# Substitutions in an antibody Fv directed at a Hyphomonas YdhG-like protein

The starting design is an antibody Fv modeled against a YdhG-like domain-containing protein from Hyphomonas, possibly a single domain of it. All complexes described here are models, and all binding outcomes are predictions drawn from them, not measurements.

Target: MAKSPAQTPDGFMEALDHPRKAEAQALRDIVRASGPHLVESLKWNAPSYALGADHLLTFNFADKKSVRLIFHCGTRRKETVGAPPFMEDTTDLLEWASDIRAIATFRNADDLVHAGPLLPGLIGEWITASRAG

Starting design: VH: QVQLVQSGSELKKPGASVKVSCKASGYTFTDFAINWVRQAPGQGLEWMGWIKTGIDEPTYAQGFTGRFVFSLDTSVSTAYLQISSLKAEDTAVYYCARDLEDDDGYFLGLRYMDVWGQGTTVTVSS VL: DIQMTQSPSTLSASVGDRVTITCRASQSIYDDLAWYQQKPGKAPKLLIYKADDLYSGVPSRFSGSGSGTEFTLTISSLQPDDFATYYCQQTYKLPVTFGQGTKLEIK

Computed backbone of the complex, before any changes:
């Protein structure tokens, strides 16, 4: 993915050159609605969502075949290799990269139709559970 | 001229300790995580873990949670690996390596190691 | 842990040959893969990251491809400087893991 050096999240998304752009835009709408107290900004060449200094959700557009939404904890939790996930995921949307980082991957519109009803609850649970660290 | 320079080779007896240094130059040390990678003689590469230099927070691979300690001295842009209670199987070359992405290792966790130290050989023999 | 398996373990080739080394992941790692080159007594050098992005300063005869579980490193026209051991590495899931290496030898 070539960098789009737009200065705002709206400009970045408008200029985004990605085969799954429609899915990315729909996901962004869901994230913004699901975490209204999260501050949206550009970080790591994508929209990212923070409470204070701690980024909790970040888009990743590097893979041309999918849109990924990275769930992470900033400084709120210490990462321990081999430890189980810090919270339960009843949606099965998350693939865990560590005990405190997980990835939801959307390869097509059908993935979003499936995940759309589940994402608001999952995001809300992530925001709440990440605070414990 | 981004560079990581490691301390010299060490010859140790079982039960001793060693502290390997990794001094960074040419960039802002606290913006990039430092990985530690082990290579036993004639073997491949083994990731030992990394340290988030901006917040002094180590993460250890499961086999390295005991006798291995990562630490920092940010005033001299230096990372350290300390190995206590050395065993013969600790004989290896130990590398430090910087993450490619600034701030990334703290939040996103992608570990592409673009700048490597020259390696420090630790030999443990009676 | 995600196991990374390289093939072949050893490859003999001549200068000018097109060389392909493969790396297979035990589960999907999407494009979260790097390739490293290591010469005897030297530290590894990054060649490719994100499966197919060429690192700065690496000759264009090196290329990467693949996604999911199967990846290849290709050297389009082998040069004398390319005889080395090559490692793949996934960074999708902790712990970070490397393939066992492919030694590229002069034929």
């Amino acid at each position: 993915m070539a960098k789009s050096p737009a200065q705002t999240p709206d400009g970045f998304m408008e200029a985004l050159d990605h085969p799954r752009k429609a899915e990315a835009q729909a996901l962004r709408d869901i994230v913004r609605a699901s975490g209204p107290h999260l501050v949206e900004s550009l970080k790591w060449n994508a929209p990212s969502y923070a409470l204070g200094a701690d980024h909790l959700l970040t888009f990743n557009f590097a893979d041309k075949k999918s849109v990924r939404l990275i769930f992470h904890c900033g400084t709120r939790r210490k990462e321990t290799v081999g430890a189980p996930p810090f919270m339960e995921d009843t949606t099965d949307l998350l693939e865990w990269a560590s005990d405190i980082r997980a990835i939801a991957t959307f390869r097509n519109a059908d993935d979003l139709v499936h995940a759309g009803p589940l994402l608001p609850g999952l995001i809300g649970e992530w925001i709440t559970a990440s605070r414990a660290g | 001229q981004v560079q990581l320079v490691q301390s010299g080779s060490e010859l140790k007896k079982p039960g001793a300790s060693v502290k390997v240094s990794c001094k960074a130059s040419g960039y802002t040390f606290t913006d990039f995580a430092i990985n530690w990678v082990r290579q036993a003689p004639g073997q491949g590469l083994e990731w030992m873990g990394w340290i988030k230099t901006g917040i002094d927070e180590p993460t250890y691979a499961q086999g390295f949670t005991g006798r291995f300690v990562f630490s920092l001295d940010t005033s001299v842009s230096t990372a350290y690996l300390q190995i206590s209670s050395l065993k013969a199987e600790d004989t290896a070359v130990y590398y430090c390596a910087r993450d490619l992405e600034d701030d990334d290792g703290y939040f996103l966790g992608l570990r592409y190691m673009d700048v490597w130290g020259q390696g420090t050989t630790v030999t443990v023999s009676s | 842990d995600i196991q990374m398996t390289q093939s072949p373990s050893t490859l003999s080739a001549s200068v000018g040959d097109r060389v392909t080394i493969t790396c297979r992941a035990s589960q999907s790692i999407y494009d979260d893969l790097a390739w490293y080159q290591q010469k005897p007594g030297k530290a590894p050098k990054l060649l490719i990251y994100k499966a197919d992005d060429l690192y700065s300063g690496v000759p264009s005869r090196f290329s990467g491809s693949g996604s999911g579980t199967e990846f290849t490193l290709t050297i389009s026209s082998l040069q004398p400087d390319d005889f080395a051991t090559y490692y793949c590495q996934q960074t999708y899931k902790l712990p970070v893991t490397f393939g066992q290496g492919t030694k590229l030898e002069i034929k």

Numbering is sequential along each chain, and binder residues are labeled heavy or light. CDR-H3 rests against target Trp44, Ile70 and Gly74, and CDR-H2 against Thr75 and Lys78. CDR-L1 forms salt bridges with target Arg68, while CDR-L3 lies along Glu79, Val81, Ala97 and Ser98. This design is the initial baseline.

Design 1. Heavy F107Y with light L94I is predicted to be neutral. In CDR-H3, heavy Phe107 only grazes target His72 and Arg101, whereas tyrosine packs against Trp44 and His72. In CDR-L3, isoleucine keeps the leucine's packing and its backbone hydrogen bond to target Ala97. The added packing brings no evident benefit, and the baseline stands.

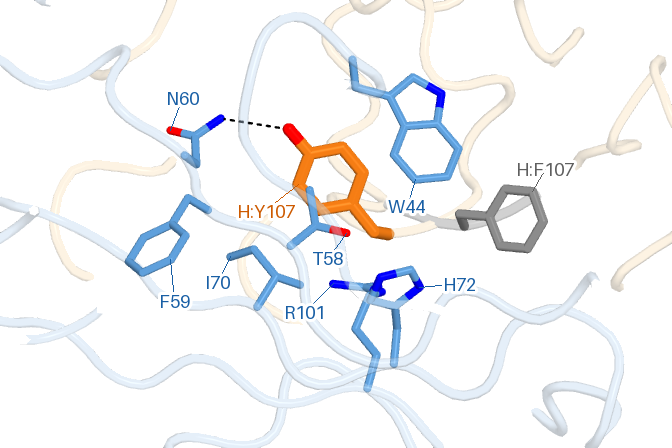
Heavy F107Y near target Trp44 and His72, with the old side chain gray, the new one orange and target residues blue. The close-ups each come from a single predicted structure, whose polar contacts are dashed; the discussion ignores those that don't recur across predictions.

Design 2. Heavy I55A with light K93R gives a large predicted loss. Heavy Ile55 (CDR-H2) packs on target Thr75 in the baseline, and light Lys93 (CDR-L3) on Ala97. The variant cannot be placed reliably. Alanine may be too short to reach Thr75, but the two effects cannot be separated.

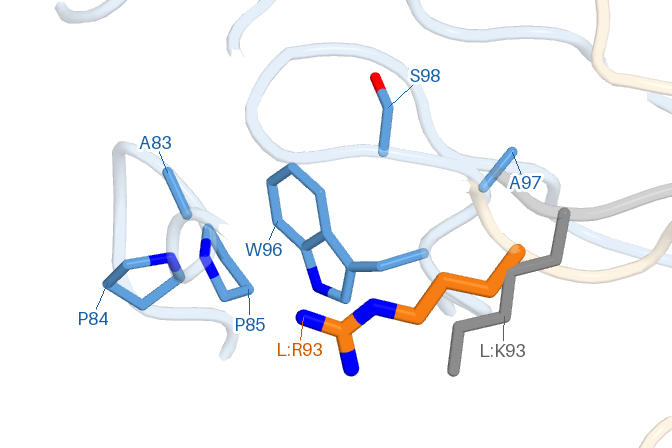
Light K93R beside target Trp96, Ala97 and Ser98.

Design 3. Light Y92F with light P95Y, both in CDR-L3, is computed to be strongly unfavorable. Light Tyr92 hydrogen-bonds to target Glu95 and packs on Ile103, and light Pro95 rests on Val81. No dependable pose emerges. The pair removes a hydroxyl and replaces a proline that probably shapes the loop, and either could matter.

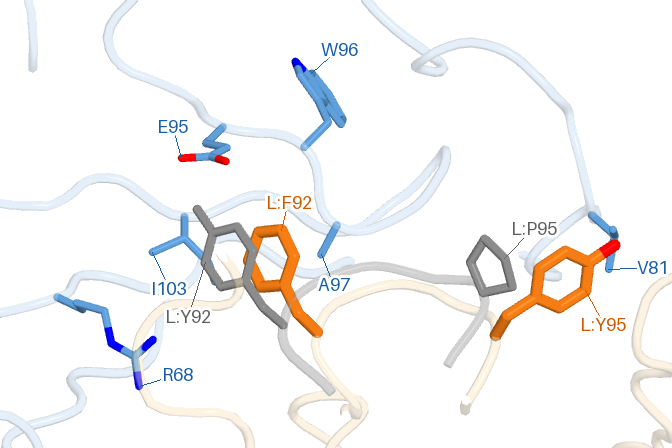
Light Y92F and P95Y with target Val81, Glu95 and Ile103.

Design 4. With heavy P58R and light Y30N, predicted affinity falls sharply. Heavy Pro58 (CDR-H2) has only marginal contact with target Lys78, while light Tyr30 (CDR-L1) hydrogen-bonds to Glu95 and packs on Thr105. The new pose is uncertain. Asparagine may lack the tyrosine's reach, and arginine brings positive charge near Lys78.

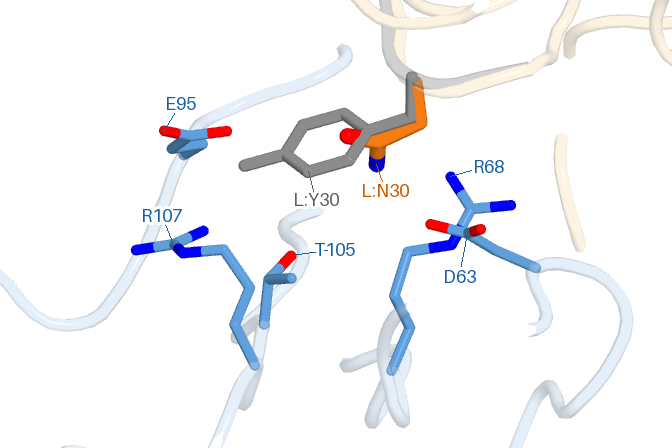
Light Y30N near target Glu95 and Thr105, with the variant laid onto the baseline pose.

Design 5. Heavy Y106N with light D32Y is far inferior by the score. The substitutions remove a CDR-H3 ring that packs on target Gly74 and a CDR-L1 carboxylate that pairs with Arg68. The model finds no convincing placement. The missing salt bridge is a plausible cause, though it is not tested alone.

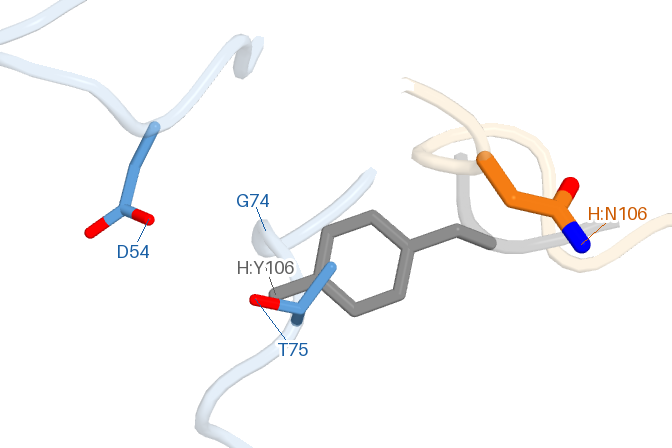
Heavy Y106N near target Gly74 and Thr75.

Design 6. Light Y30G with light P95V is predicted to be severely deleterious. Glycine has no side chain to meet target Glu95 or Thr105, and valine lacks the backbone constraint of the proline at Val81. The pose is again unreliable. Both positions have now appeared in two large losses, always with a second substitution.

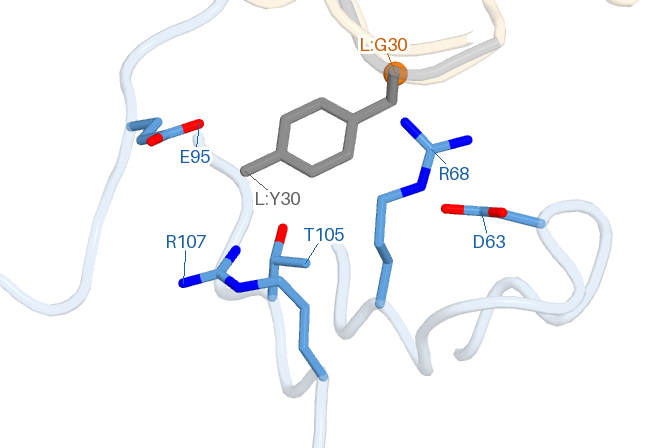
Light Y30G near target Glu95 and Thr105, with the variant superposed on the baseline pose.

Design 7. Light Y92A with light L94M leaves predicted affinity about level. Alanine gives up the tyrosine's contacts with target Glu95 and Ile103 and merely brushes Ala97. Methionine keeps the backbone bond to Ala97 and packing on Glu79 and Ser98, but loses Val81. Light Tyr30 also leaves target Thr105. The contacts do not explain this tolerance, but light Tyr92 appears dispensable, which casts suspicion on P95Y in design 3. The baseline is unchanged.

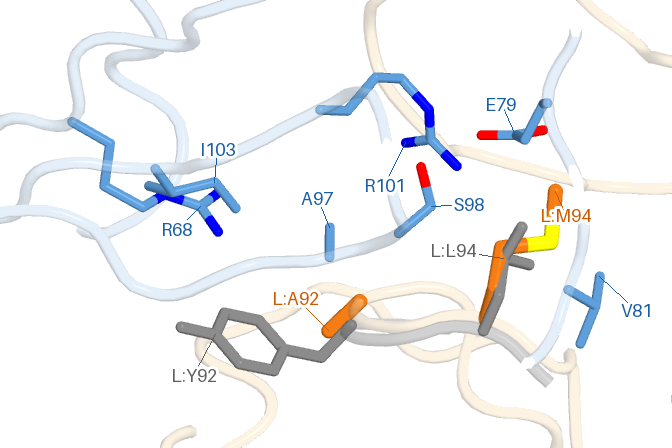
Light L94M and Y92A with target Glu79, Val81, Ala97 and Ile103.

Design 8. Heavy E57L produces a large predicted loss. In the baseline, this CDR-H2 glutamate packs against target Lys78, and with leucine no trustworthy pose is found. Here the loss belongs to one substitution. An acidic side chain probably suits the lysine's positive charge, although no salt bridge is modeled.

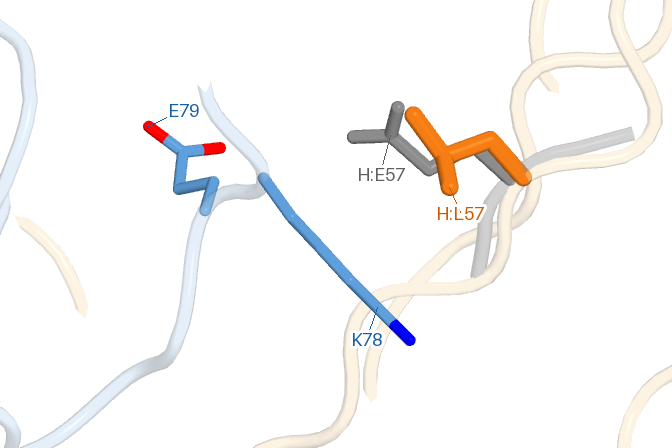
Heavy E57L beside target Lys78 and Glu79, with the variant laid onto the baseline pose.

Design 9. Heavy Y106H is computed to be favorable. Histidine keeps the tyrosine's packing on target Gly74 and adds Trp44, and light Asp31 gains contact with target Ala62. The smaller polar ring may let CDR-H3 settle more closely. This design becomes the baseline.

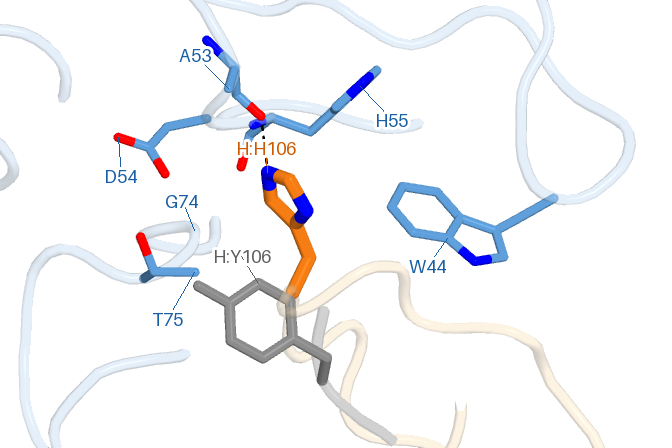
Heavy Y106H between target Trp44 and Gly74.

Design 10. Heavy I55V with heavy L110K is predicted to be strongly deleterious. Valine shortens the side chain resting on target Thr75. Heavy Leu110 (CDR-H3) has no persistent target contact, but a charge there could disturb the loop. Without a credible pose, neither explanation can be preferred.

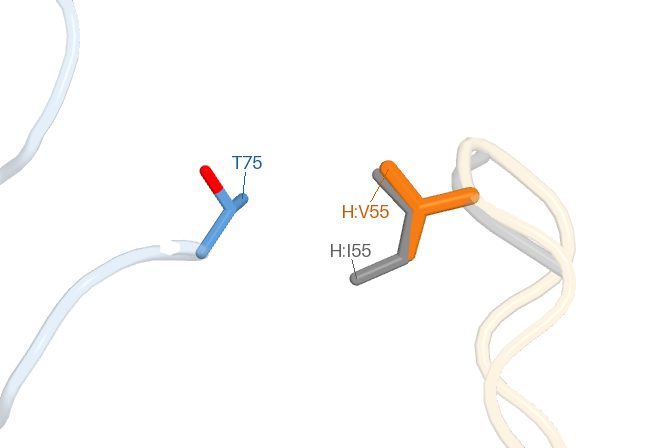
Heavy I55V beside target Thr75, with the variant superposed on the baseline pose.

Design 11. For heavy I55L with heavy R111Y, predicted affinity drops steeply. Leucine changes the branching against target Thr75, and tyrosine replaces a CDR-H3 arginine that only skims Glu79. The placement is unresolved. All three replacements of heavy Ile55 accompany large losses, suggesting that its shape matters, although none is isolated.

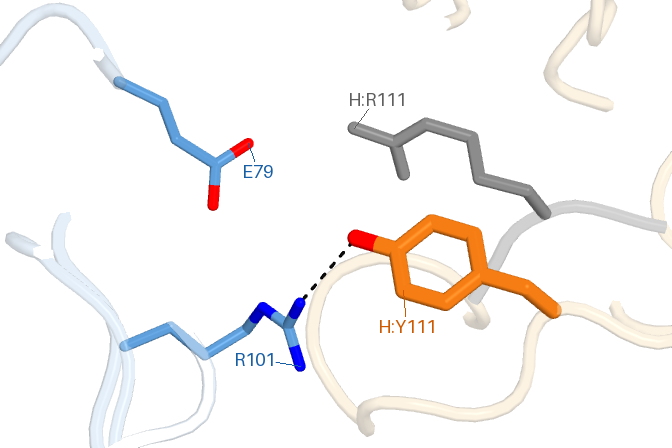
Heavy R111Y near target Glu79 and Arg101.

Design 12. Heavy L108F with light Y92F is superior by the score. In the baseline, heavy Leu108 (CDR-H3) packs on target Ile70 and makes a backbone hydrogen bond to Arg101. Phenylalanine lacks that bond but covers Trp44, Thr58, Ile70 and His72, plausibly filling the surface better. Light Phe92 retains packing on target Glu95 and Ile103, and the hydrogen bond to Glu95 passes to light Tyr30. The credit cannot be divided, and both substitutions enter the baseline.

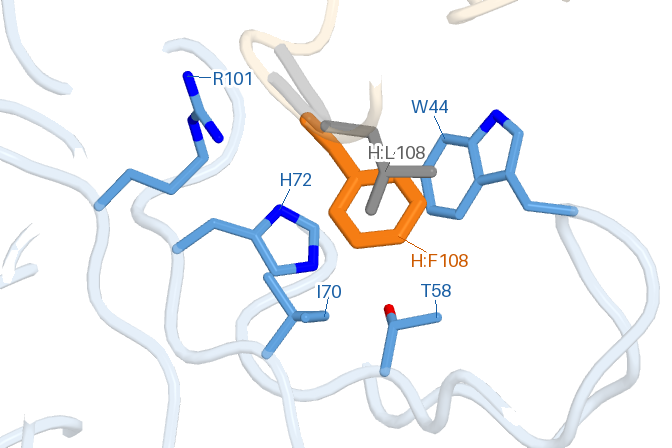
Heavy L108F against target Trp44, Thr58, Ile70 and His72.

Design 13. Heavy D104P with heavy H106S results in a large predicted loss. Heavy Asp104 (CDR-H3) forms a salt bridge with target Lys43 in the baseline, and heavy His106 packs on Trp44. Neither replacement holds a steady contact. Heavy Ile55 also loses target Thr75, and light Asp31 its packing on Asp63. Proline removes the charge and may distort the loop.

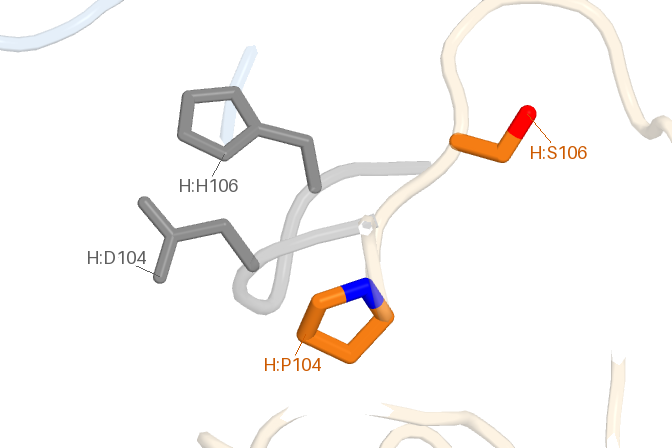
Heavy H106S and D104P, with the old binder laid onto the new pose and no target residue close enough to draw.

Design 14. Light K93R with light L94I is computed to be unfavorable. Arginine keeps the lysine's packing on target Ala97 and adds a hydrogen bond to the Trp96 backbone, while isoleucine preserves the leucine's contacts. These contacts do not account for the loss. Since L94I was part of a neutral pair in design 1, K93R is the likelier cause.

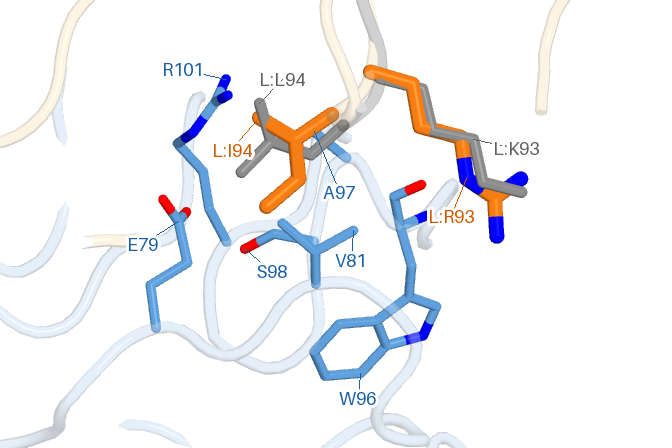
Light L94I and K93R along target Val81, Trp96, Ala97 and Ser98.

Design 15. Heavy H106S with light D31S gives a large predicted gain. Heavy Ser106 trades the histidine's contact with target Trp44 for packing on His55 and Gly74 and a backbone hydrogen bond to His72. Light Asp31 (CDR-L1) bridges to target Arg68 but lies close to the like-charged Asp63. Serine gives up the bridge and hydrogen-bonds to Asp63, probably relieving repulsion, and light Tyr30 now packs on Asp63 too. Neither substitution is isolated, but the result points to D104P as the problem in design 13. Both are carried into the baseline.

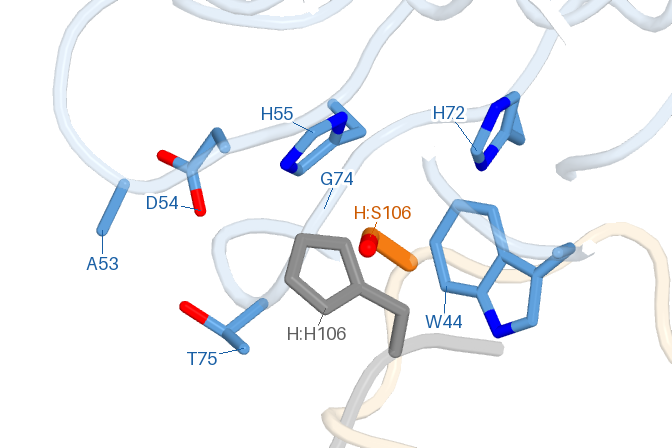
Heavy H106S near target His55, His72 and Gly74.

Design 16. Heavy E57F with light D32T is markedly inferior by the score. Phenylalanine still packs on target Lys78, but threonine loses the aspartate's salt bridge with Arg68. The binder shifts, and heavy Thr59 gains a hydrogen bond to the target Glu79 backbone. Meanwhile, heavy Ile55, Asp102 and Asp104 lose their respective interactions with target Thr75, Trp44 and Lys43. Removing two acids that face basic residues probably unsettles the pose.

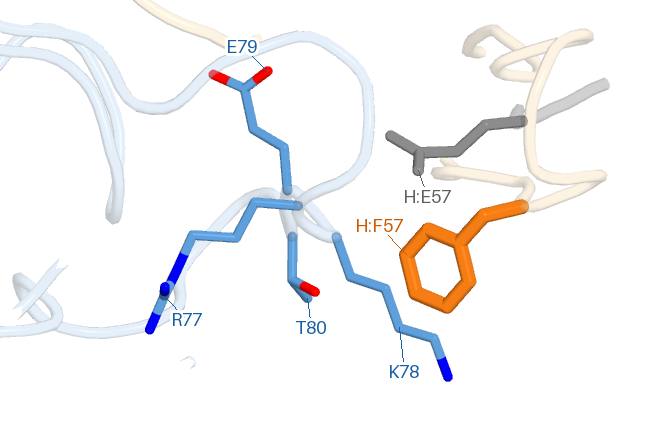
Heavy E57F beside target Lys78 and Glu79.

The best design overall is design 15, which carries heavy Y106S and L108F and light D31S and Y92F. It has a confidently modeled interface and is predicted to be far superior to the start.

Final design: VH: QVQLVQSGSELKKPGASVKVSCKASGYTFTDFAINWVRQAPGQGLEWMGWIKTGIDEPTYAQGFTGRFVFSLDTSVSTAYLQISSLKAEDTAVYYCARDLEDDDGSFFGLRYMDVWGQGTTVTVSS VL: DIQMTQSPSTLSASVGDRVTITCRASQSIYSDLAWYQQKPGKAPKLLIYKADDLYSGVPSRFSGSGSGTEFTLTISSLQPDDFATYYCQQTFKLPVTFGQGTKLEIK

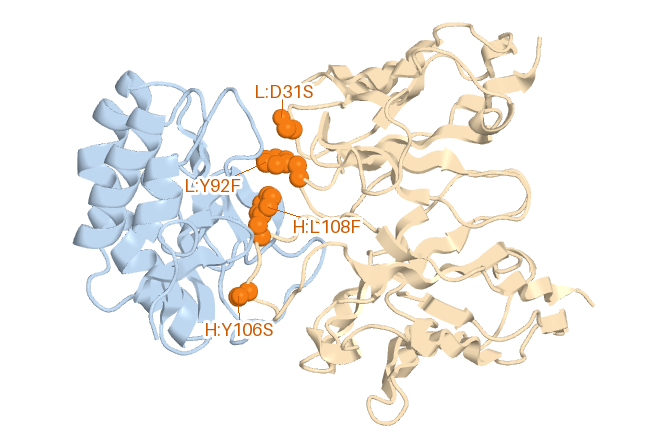
The final complex, with the target pale blue, the binder pale orange and side chains that differ from the start as orange spheres.

The predictions favor acidic side chains facing the target's basic residues: heavy Glu57 at Lys78, heavy Asp104 at Lys43 and light Asp32 at Arg68. Next to target Asp63, they favor a neutral hydrogen-bonding residue at light 31. In CDR-H3, they favor serine at heavy 106 near target Gly74, and phenylalanine at heavy 108 over Ile70.

They also support keeping heavy Ile55 on target Thr75, light Tyr30 at Glu95 and Thr105, and light Pro95 on Val81. Light 92 appears tolerant, and light 94 accepts several hydrophobic side chains while its backbone bonds to target Ala97. The changes to avoid are removing those three acids, replacing heavy Ile55, light Tyr30 or light Pro95, and probably placing arginine at light 93. Apart from heavy Glu57, these cautions rest on paired substitutions.